Mutations at the interface of a nanobody designed against PTS Man IIB

Target, PTS Man IIB from Lactobacillaceae: MIAALRVDERLIHGQISMSWSKALKLQGIVVANDKAASDNMQKMMLKMAAPSDIKTIISSVDNAIKLLNDERSHNMRLLVITTTVKDALTIADNVNEKPEQVNIGNAGKMDAKGDEVTLTKEVRLSPEEIEYLKKLVAEYPDTYFQGTPNMEKHMGKDLLKKLEK

Starting binder, a 122-residue nanobody: QVQLAESGGGLVQAGGSLRLSCAASGRTSDIILLGWFRQAPGKERDFVAGIDVGDGSAYYADSVKGRFTITRDNYKNTLYLQMDSLKPEDTAVYYCKGILSFPETGREEGVWGQGTLVTVSS

Backbone model:
Amino acid sequence: MIAALRVDERLIHGQISMSWSKALKLQGIVVANDKAASDNMQKMMLKMAAPSDIKTIISSVDNAIKLLNDERSHNMRLLVITTTVKDALTIADNVNEKPEQVNIGNAGKMDAKGDEVTLTKEVRLSPEEIEYLKKLVAEYPDTYFQGTPNMEKHMGKDLLKKLEK
Amino acid sequence: QVQLAESGGGLVQAGGSLRLSCAASGRTSDIILLGWFRQAPGKERDFVAGIDVGDGSAYYADSVKGRFTITRDNYKNTLYLQMDSLKPEDTAVYYCKGILSFPETGREEGVWGQGTLVTVSS
């Protein structure tokens, strides 16, 4: 079962991933990212960065969907992490079992192109990614922005209303 | 049951060298990955270097490439981190981490050492 679908441009990092593991009582992490899946160095770094006692799988988006739709994943509490809202939406649209929650944690600081719009201190999105966010929030109205479990929670629908004026 | 014990930390001048050791004990045949992390004061624990136990491939964070070398002694079950051209920014507690795999159950488990302090003075 998908305990959370999270967008985080750093994928798995430090104490943030540990905090979410405890808060969500995770048994596994699925990193869904095509670039990471084809890069042995990044796979090593991500697997080594994962919380203790958490099985971590780094896969392409397509293979992550296959894994998440496999009967064996049904009884595990999983966090699914993507680097983009686009990839999160692709997963949300193609998994048989809906995520319990959708979280936007970190985005827009690593690969900025200059047209990004600031939504929170932790999240900047391109106009294209904002369009994917609108679709994701329409499907998951409780989509929320939160970097760590003890930070302020911002509802995606409220943030999108502010952009539309 | 795997235990990791770091040693070799200490005070060193900028530009100097230090070698850290991480001795693995217990059921070390379950280890598939070994690596080093570091935590500077007020910062998150960051990846430094790692080695795949199966094929021996080594990987490094960009901040240490060309200065640090990770190696493993298969006979002693000991992981090393040779740190050359040290900078004050390298000051941190250095932790050894292992990833264990249990194919019978499909489980994986992370094990940390206690940490060893490295202080680089200017």

The site centered on a methionine-rich helical stretch of the target, running from Asn40 to Ala49. In the starting complex, binder Leu33, Phe37, Phe47, Tyr59 and Ile99 covered this largely nonpolar surface, while binder Lys97 hydrogen-bonded to the backbone of target Met48 and Ala50. The later part of the binder's CDR3 loop met a more polar edge formed by target Lys47, Ser52, Asp53 and Lys55. Residues are numbered sequentially along each chain, without an antibody numbering scheme. All structures, and all gains, losses and ties in binding, were computed rather than measured.

1. The predicted affinity of the I99N+G110S variant came out far behind that of the parent sequence, meaning the best design so far, here the starting binder. In CDR3, Ile99 had rested against target Met48, and the backbone of Gly110 had hydrogen-bonded to target Ser52. The mutations put a polar amide beside the methionine and restricted a flexible glycine position. No reliable binding orientation emerged, so the cost could not be traced to either change, and the parent was kept.

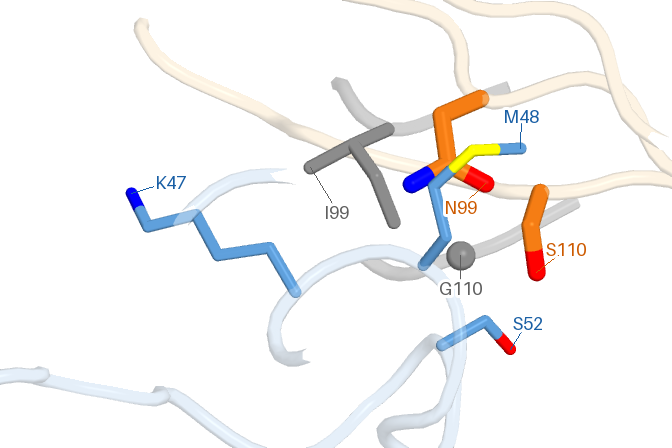
Close-up of I99N+G110S, with old side chains in gray, new ones in orange, and target Lys47, Met48 and Ser52 in blue. Only one of the repeated predictions is pictured each time, with dashes for its possible hydrogen bonds; the discussion ignores those that don't recur across predictions.

2. Against the target, the K97M+G110T variant was predicted to perform far worse than the parent sequence. Binder Lys97 in CDR3 had both touched target Met48 and hydrogen-bonded to the backbone of Met48 and Ala50. Methionine offered similar length without a donor group, and threonine added a branched side chain where the binder backbone met target Ser52. Either change may have contributed to the failure to settle on the target.

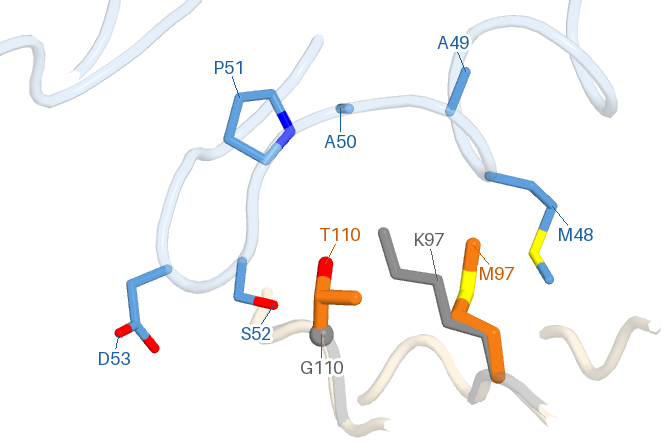
K97M+G110T laid onto the parent's pose, with target residues Met48 through Asp53.

3. What S57F+Y59V+G110Q did was sharply reduce predicted binding. In CDR2, Tyr59 had spread across target Asn40, Met41 and Met44, whereas binder Ser57 had made no consistent contact. Valine was probably too short to cover the same surface. However, the variant could not be placed with confidence, and the added bulk at binder positions 57 and 110 may also have mattered.

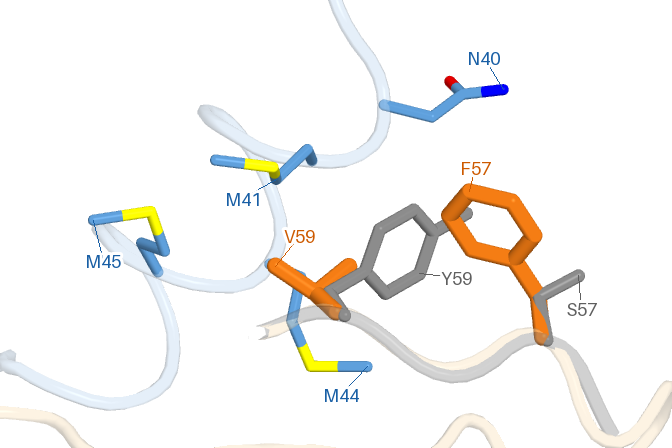
S57F+Y59V superimposed on the parent's pose, beside target Asn40, Met41, Met44 and Met45.

4. With G50W+E109H in place, the binder was expected to bind much more weakly. Gly50 in CDR2 had only grazed target Met44, and Glu109 in CDR3 had sat near the similarly charged target Asp53. Histidine should have eased that repulsion, but the large tryptophan may have left too little room for the target helix. No dependable complex was available to check this interpretation.

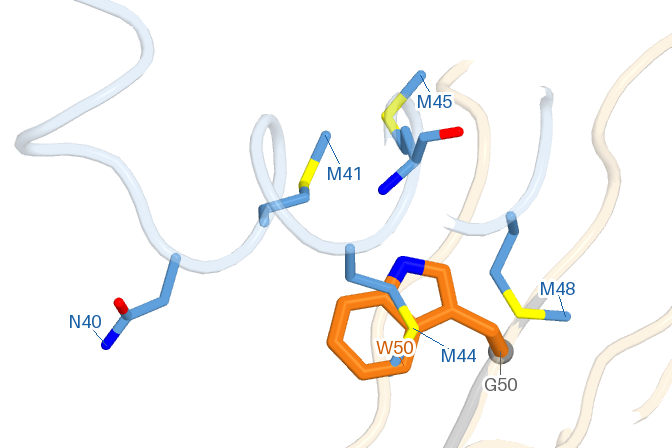
G50W overlaid on the parent's pose, with target Asn40, Met41, Met44, Met45 and Met48.

5. Set against the parent sequence, the computed affinity of D52G+E108I fell far behind. Glu108 in CDR3 had formed a salt bridge with target Lys47 and leaned on target Lys55, while Asp52 in CDR2 had merely brushed target Met44. Isoleucine could not supply the charge pairing, a plausible cost beside these lysines, although the two mutations were not separated and the variant's placement was uncertain.

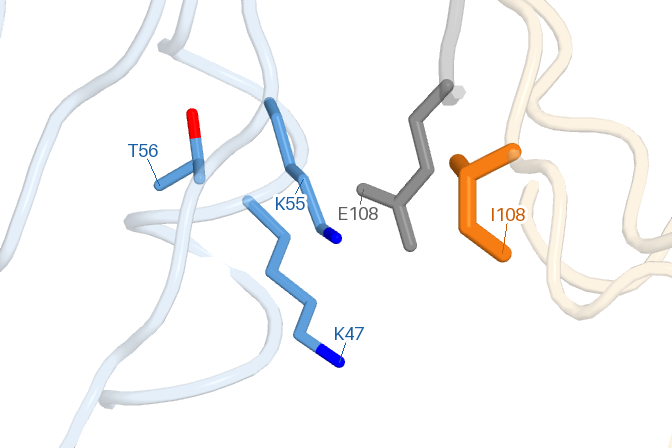
E108I with target Lys47, Lys55 and Thr56.

6. The S57I+Y59E+G110P variant performed far worse than the parent sequence in the prediction. Glutamate put a charge where binder Tyr59 had covered target Met41 and Met44. Proline removed the backbone amide hydrogen and stiffened binder position 110, whose backbone had bonded to target Ser52. Both seemed poorly suited to their surroundings, but without a well-defined complex their effects could not be distinguished from that of S57I.

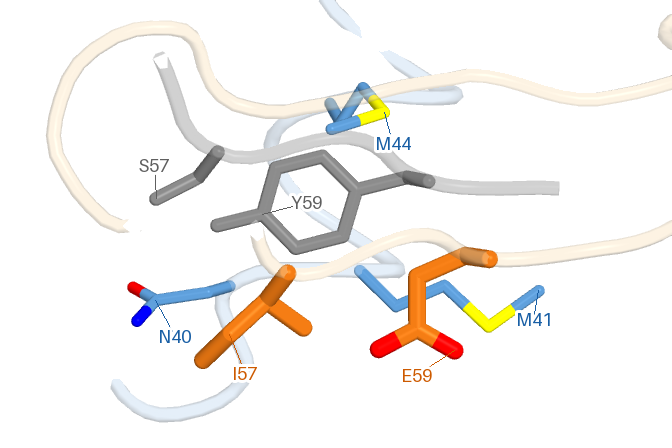
S57I+Y59E with target Asn40, Met41 and Met44.

7. The effect of P103R+E104A was to leave predicted binding about where it was. Neither CDR3 position made a lasting contact with the target before or after mutation. That probably explained why losing a proline and shifting the local charge from negative to positive mattered so little. The starting binder remained the parent sequence.

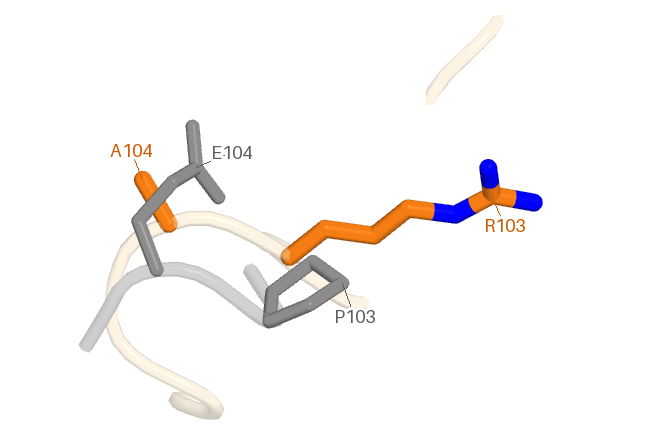
P103R+E104A, with no target residue near enough to be drawn.

8. Carrying L33T+G50K+Y59L, the binder was predicted to hold the target far less well. Leu33 in CDR1 had nestled against target Met44, Lys47 and Met48, and binder Tyr59 had covered the adjacent part of the helix. Both became smaller, while binder position 50 gained a long, charged side chain near target Met44. The variant found no convincing orientation, possibly because it combined thinner nonpolar coverage with a charge that was hard to bury.

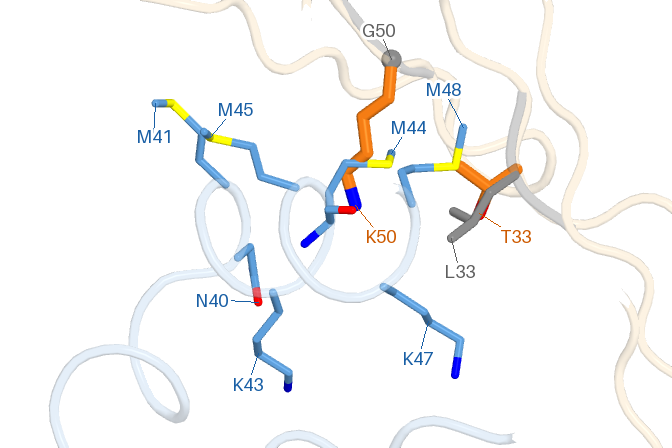
L33T+G50K laid onto the parent's pose, with target residues including Met41, Met44, Met45, Lys47 and Met48.

9. The modelled affinity of L34I+K97L+G110E came out far below that of the parent sequence. Leucine at binder position 97 could not reproduce the lysine's hydrogen bonds to the backbone of target Met48 and Ala50. Binder Glu110 may also have brought unwelcome negative charge toward target Asp53, whereas Leu34 in CDR1 had had only marginal contact with target Met48. These remained inferences, since the new contacts could not be established.

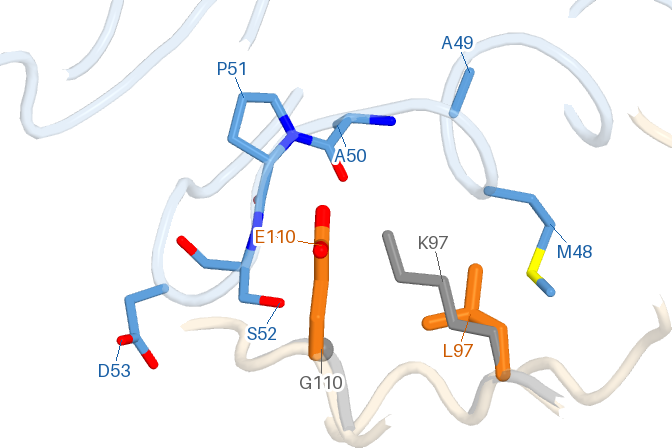
K97L+G110E superimposed on the parent's pose, with target residues Met48 through Asp53.

10. Against the target, I99N+E109L+G110S was predicted to perform better, and it became the parent sequence. Binder Asn99 kept the contact with target Met48 and added a hydrogen bond to the backbone of target Lys47. Binder Ser110 retained the backbone bond to target Ser52 and also lay against that residue, while binder Leu109 rested on target Asp53 in place of a like charge. Elsewhere, binder Arg107 gained a salt bridge to Asp53, binder Glu108 a backbone-to-backbone hydrogen bond with it, and binder Asp46 a salt bridge to target Arg10. Binder Tyr59 lost contact with target Asn40, as did binder Glu108 with target Lys55. Only E109L distinguished this sequence from variant 1, so it accounted for the difference between them, probably by relieving repulsion and letting CDR3 settle against Asp53. Whether the other two mutations helped was not established.

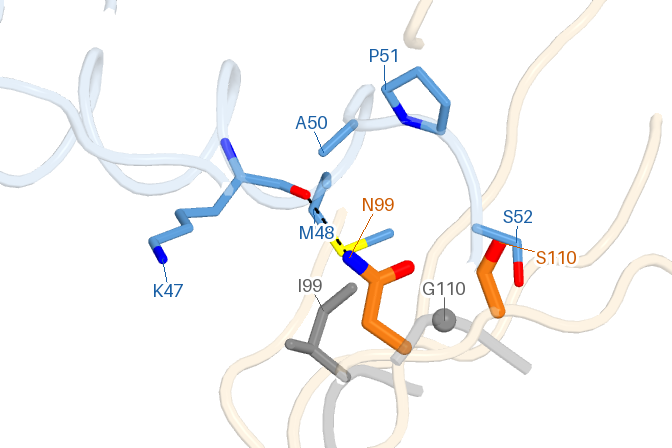
I99N+G110S with target Lys47, Met48, Ala50, Pro51 and Ser52.

11. What G35A+Y59R+R107S did was greatly lower computed binding relative to the new parent sequence. Serine could not maintain the salt bridge from binder Arg107 to target Asp53, and arginine at binder position 59 replaced an aromatic ring with a charged group beside target Met41 and Met44. In CDR1, alanine added bulk where Gly35 had just reached target Met48. Any of these could have contributed to the lack of a reliable pose.

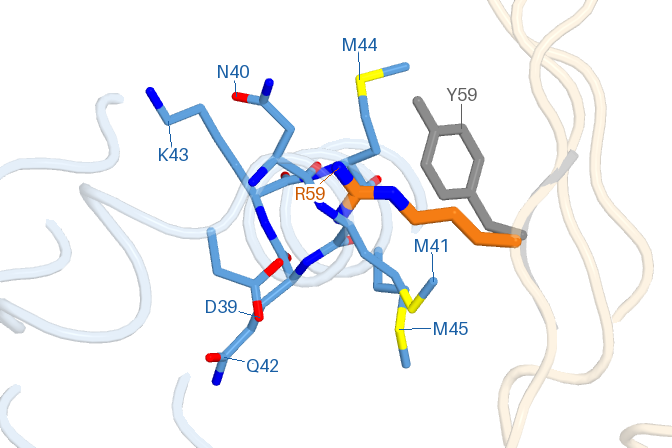
Y59R overlaid on the parent's pose, with target residues Asp39 through Met45.

12. With R107Y+S110G in place, the binder was expected to bind far worse, and its pose shifted. Binder Tyr107 exchanged the salt bridge to target Asp53 for contacts with target Val30, Lys55, Thr56, Ile57, Leu67 and Leu78. Binder Gly110 no longer hydrogen-bonded to target Ser52 and only skimmed that loop. Binder Tyr59, Phe102 and Glu104 picked up contacts with target Asn40, Lys55 and Arg72, respectively, but framework Glu44, Asp46 and Phe47 lost theirs with target His13, Arg10 and Met48. The tyrosine's broad new footprint apparently did not make up for the interactions given up, and the parent was retained.

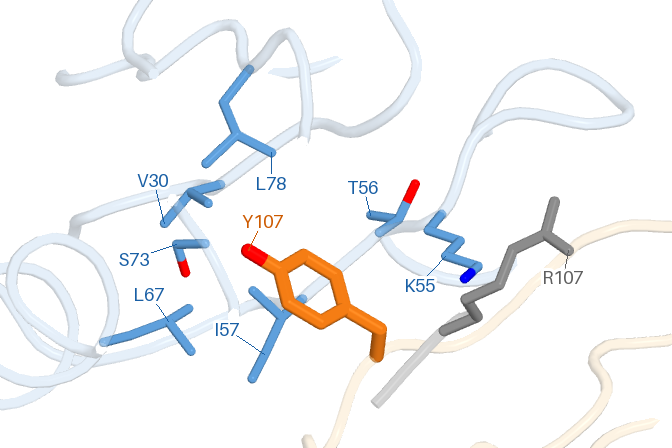
R107Y with the parent binder laid onto the new pose, showing target Val30, Lys55, Thr56, Ile57, Leu67, Ser73 and Leu78.

13. The predicted affinity of L34V+K97A+G106I trailed that of the parent sequence by a wide margin. Binder Leu34 and Gly106 had made only glancing contacts, with target Met48 and Lys55 respectively. Alanine at binder position 97, by contrast, removed both the chain that lay along Met48 and the amino group that bonded to the target backbone. As in variants 2 and 9, replacing this lysine coincided with an unresolved complex, although it was never replaced alone.

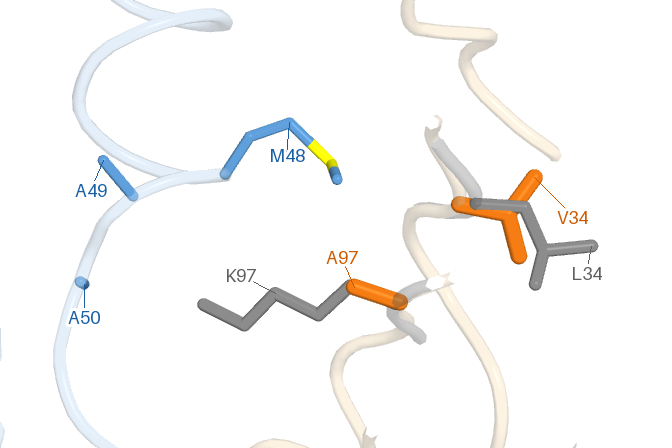
L34V+K97A laid onto the parent's pose, with target Met48, Ala49 and Ala50.

14. The D52L+Y59F+N99Y variant performed far worse than the parent sequence in the calculation. Phenylalanine preserved the binder ring facing target Met41 and Met44 but lacked its hydroxyl, and leucine removed a CDR2 charge at the fringe of Met44. Tyrosine at binder position 99 may have been too large for the place where asparagine had bonded to the backbone of target Lys47. No trustworthy orientation was obtained, so the cause stayed open.

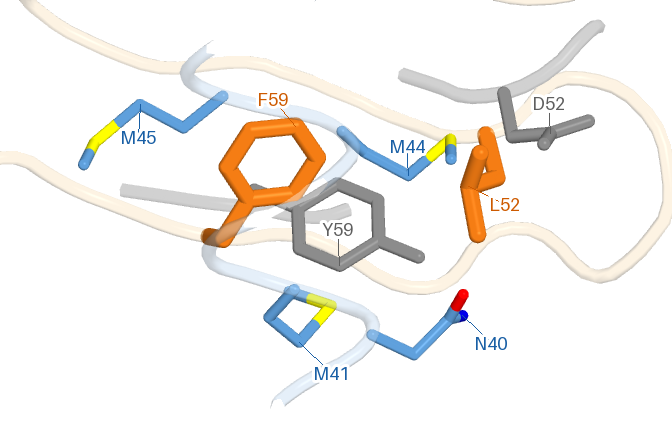
D52L+Y59F with target Asn40, Met41, Met44 and Met45.

15. The net effect of D52N+N99G+E108Y was a large drop in predicted binding. Glycine removed the side chain through which binder Asn99 had engaged target Lys47 and Met48. Binder Glu108 had bonded to target Asp53 through its backbone, which tyrosine could in principle also do, and D52N was a modest change near target Met44. Loss of the asparagine was therefore a reasonable suspect, but the variant's placement was too uncertain to confirm it.

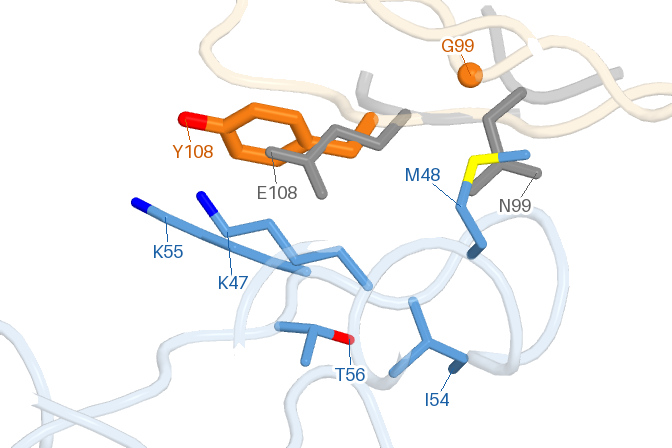
N99G+E108Y with target Lys47, Met48, Ile54, Lys55 and Thr56.

16. Once I32A+P103R was introduced, the binder was expected to bind much less tightly. Neither position, in CDR1 and CDR3 respectively, touched the target consistently before or after, so direct contacts did not explain the result. Elsewhere, binder Tyr59 regained target Asn40, while binder Asp46 lost its salt bridge to target Arg10 and binder Phe47 lost contact with target Met48. P103R had been tolerated in variant 7, hinting that Ile32 supported the shape of CDR1, though that comparison involved a different parent and partner mutation.

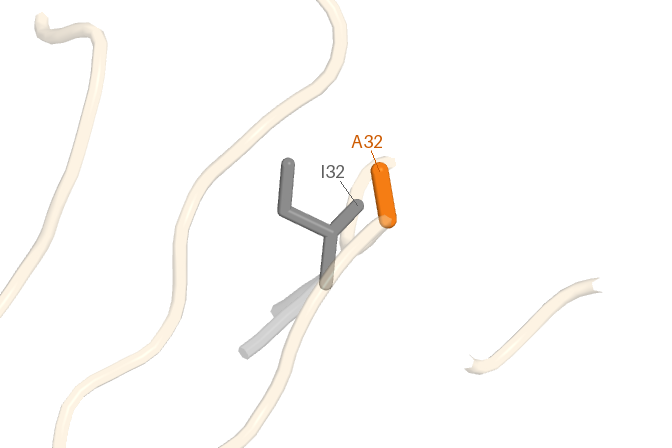
I32A, with no target residue close enough to be shown.

17. The computed affinity of L33Y+S101Y came out ahead of that of the parent sequence, and both mutations were carried forward. In CDR1, Tyr33 lay against target Met44, Lys47 and Met48, as leucine had, and its broader ring may have fitted these long side chains better. Position 101 in CDR3 had no persistent target contact as either serine or tyrosine, but an indirect contribution could not be excluded. Binder Tyr59 recovered its contact with target Asn40, binder Glu108 gained a hydrogen bond to the backbone of target Thr56, and binder Phe47 parted from target Met48.

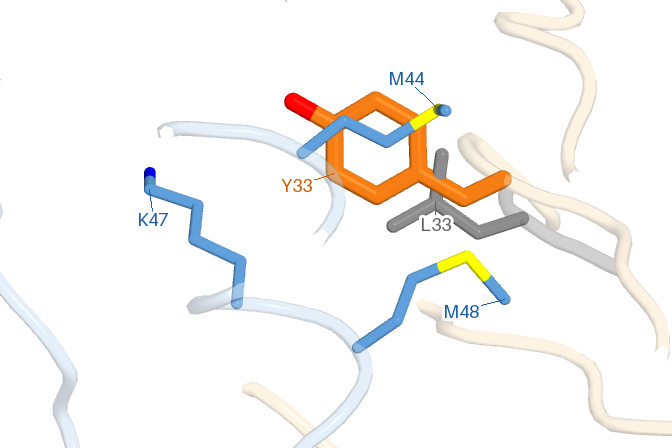
L33Y with target Met44, Lys47 and Met48.

18. Against the target, Y33F+I51V was predicted to perform far worse than the updated parent sequence. The mutations removed only a hydroxyl from binder Tyr33 and a methyl group from Ile51 in CDR2, which had scarcely reached target Met44, yet no credible complex resulted. The contacts did not explain so large a loss. No hydrogen bond from Tyr33 to the target had been seen, and leucine had supported a defined pose earlier, so the hydroxyl could not be declared essential.

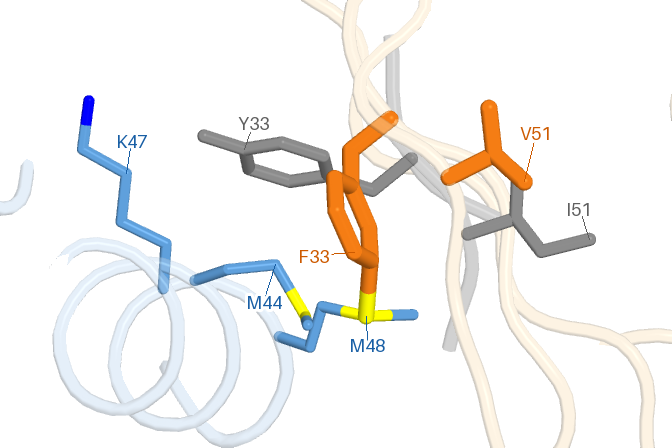
Y33F+I51V with target Met44, Lys47 and Met48.

The best design overall was variant 17, which carried L33Y+I99N+S101Y+E109L+G110S. Its interface was modelled with confidence, and it was predicted to bind far better than the starting nanobody.

Final sequence: QVQLAESGGGLVQAGGSLRLSCAASGRTSDIIYLGWFRQAPGKERDFVAGIDVGDGSAYYADSVKGRFTITRDNYKNTLYLQMDSLKPEDTAVYYCKGNLYFPETGRELSVWGQGTLVTVSS

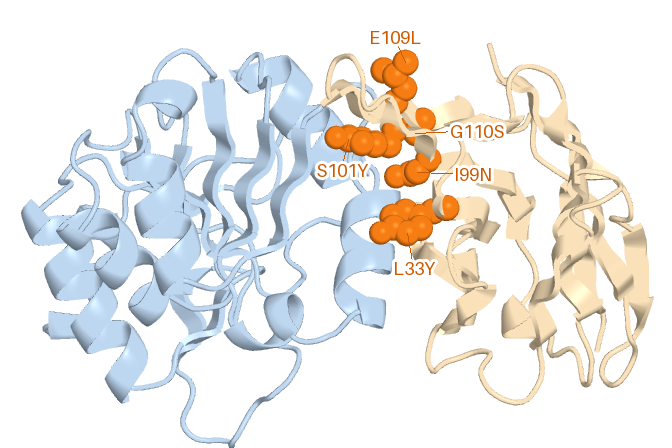
The whole final complex, with the target in pale blue, the binder in pale orange and side chains that differ from the start as orange spheres.

Taken together, the predictions favored aromatic coverage of the target's methionine-rich helix. Binder Tyr33 covered target Met44, Lys47 and Met48, and binder Tyr59 covered target Asn40, Met41 and Met44. From the framework, Phe37 met target Met48 and Ala49, and Phe47 met target Met45. Near the end of the helix, the favored design used side chains that could both touch target Met48 and donate hydrogen bonds to the target backbone, namely binder Lys97 and Asn99. Asparagine appeared in improved designs only together with Leu109 and Ser110.

Around the polar edge, the predictions favored complementary charge and backbone pairing. Target Asp53 was best accommodated by an uncharged leucine at binder position 109, a positive Arg107 and the backbone of Glu108, while the backbone of binder Ser110 held target Ser52. The acidic framework residues Glu44 and Asp46 paired with target Arg10, and Glu44 also bonded to target His13, although neither was tested by mutation.

The predictions argued against an acidic binder residue facing target Asp53. They also disfavored variants that replaced binder Lys97, Tyr59 or Arg107, or put a large side chain at binder Gly50, with the caveat that these changes always came with others. Even conservative mutations, and those outside the contact surface, sometimes carried a large predicted cost.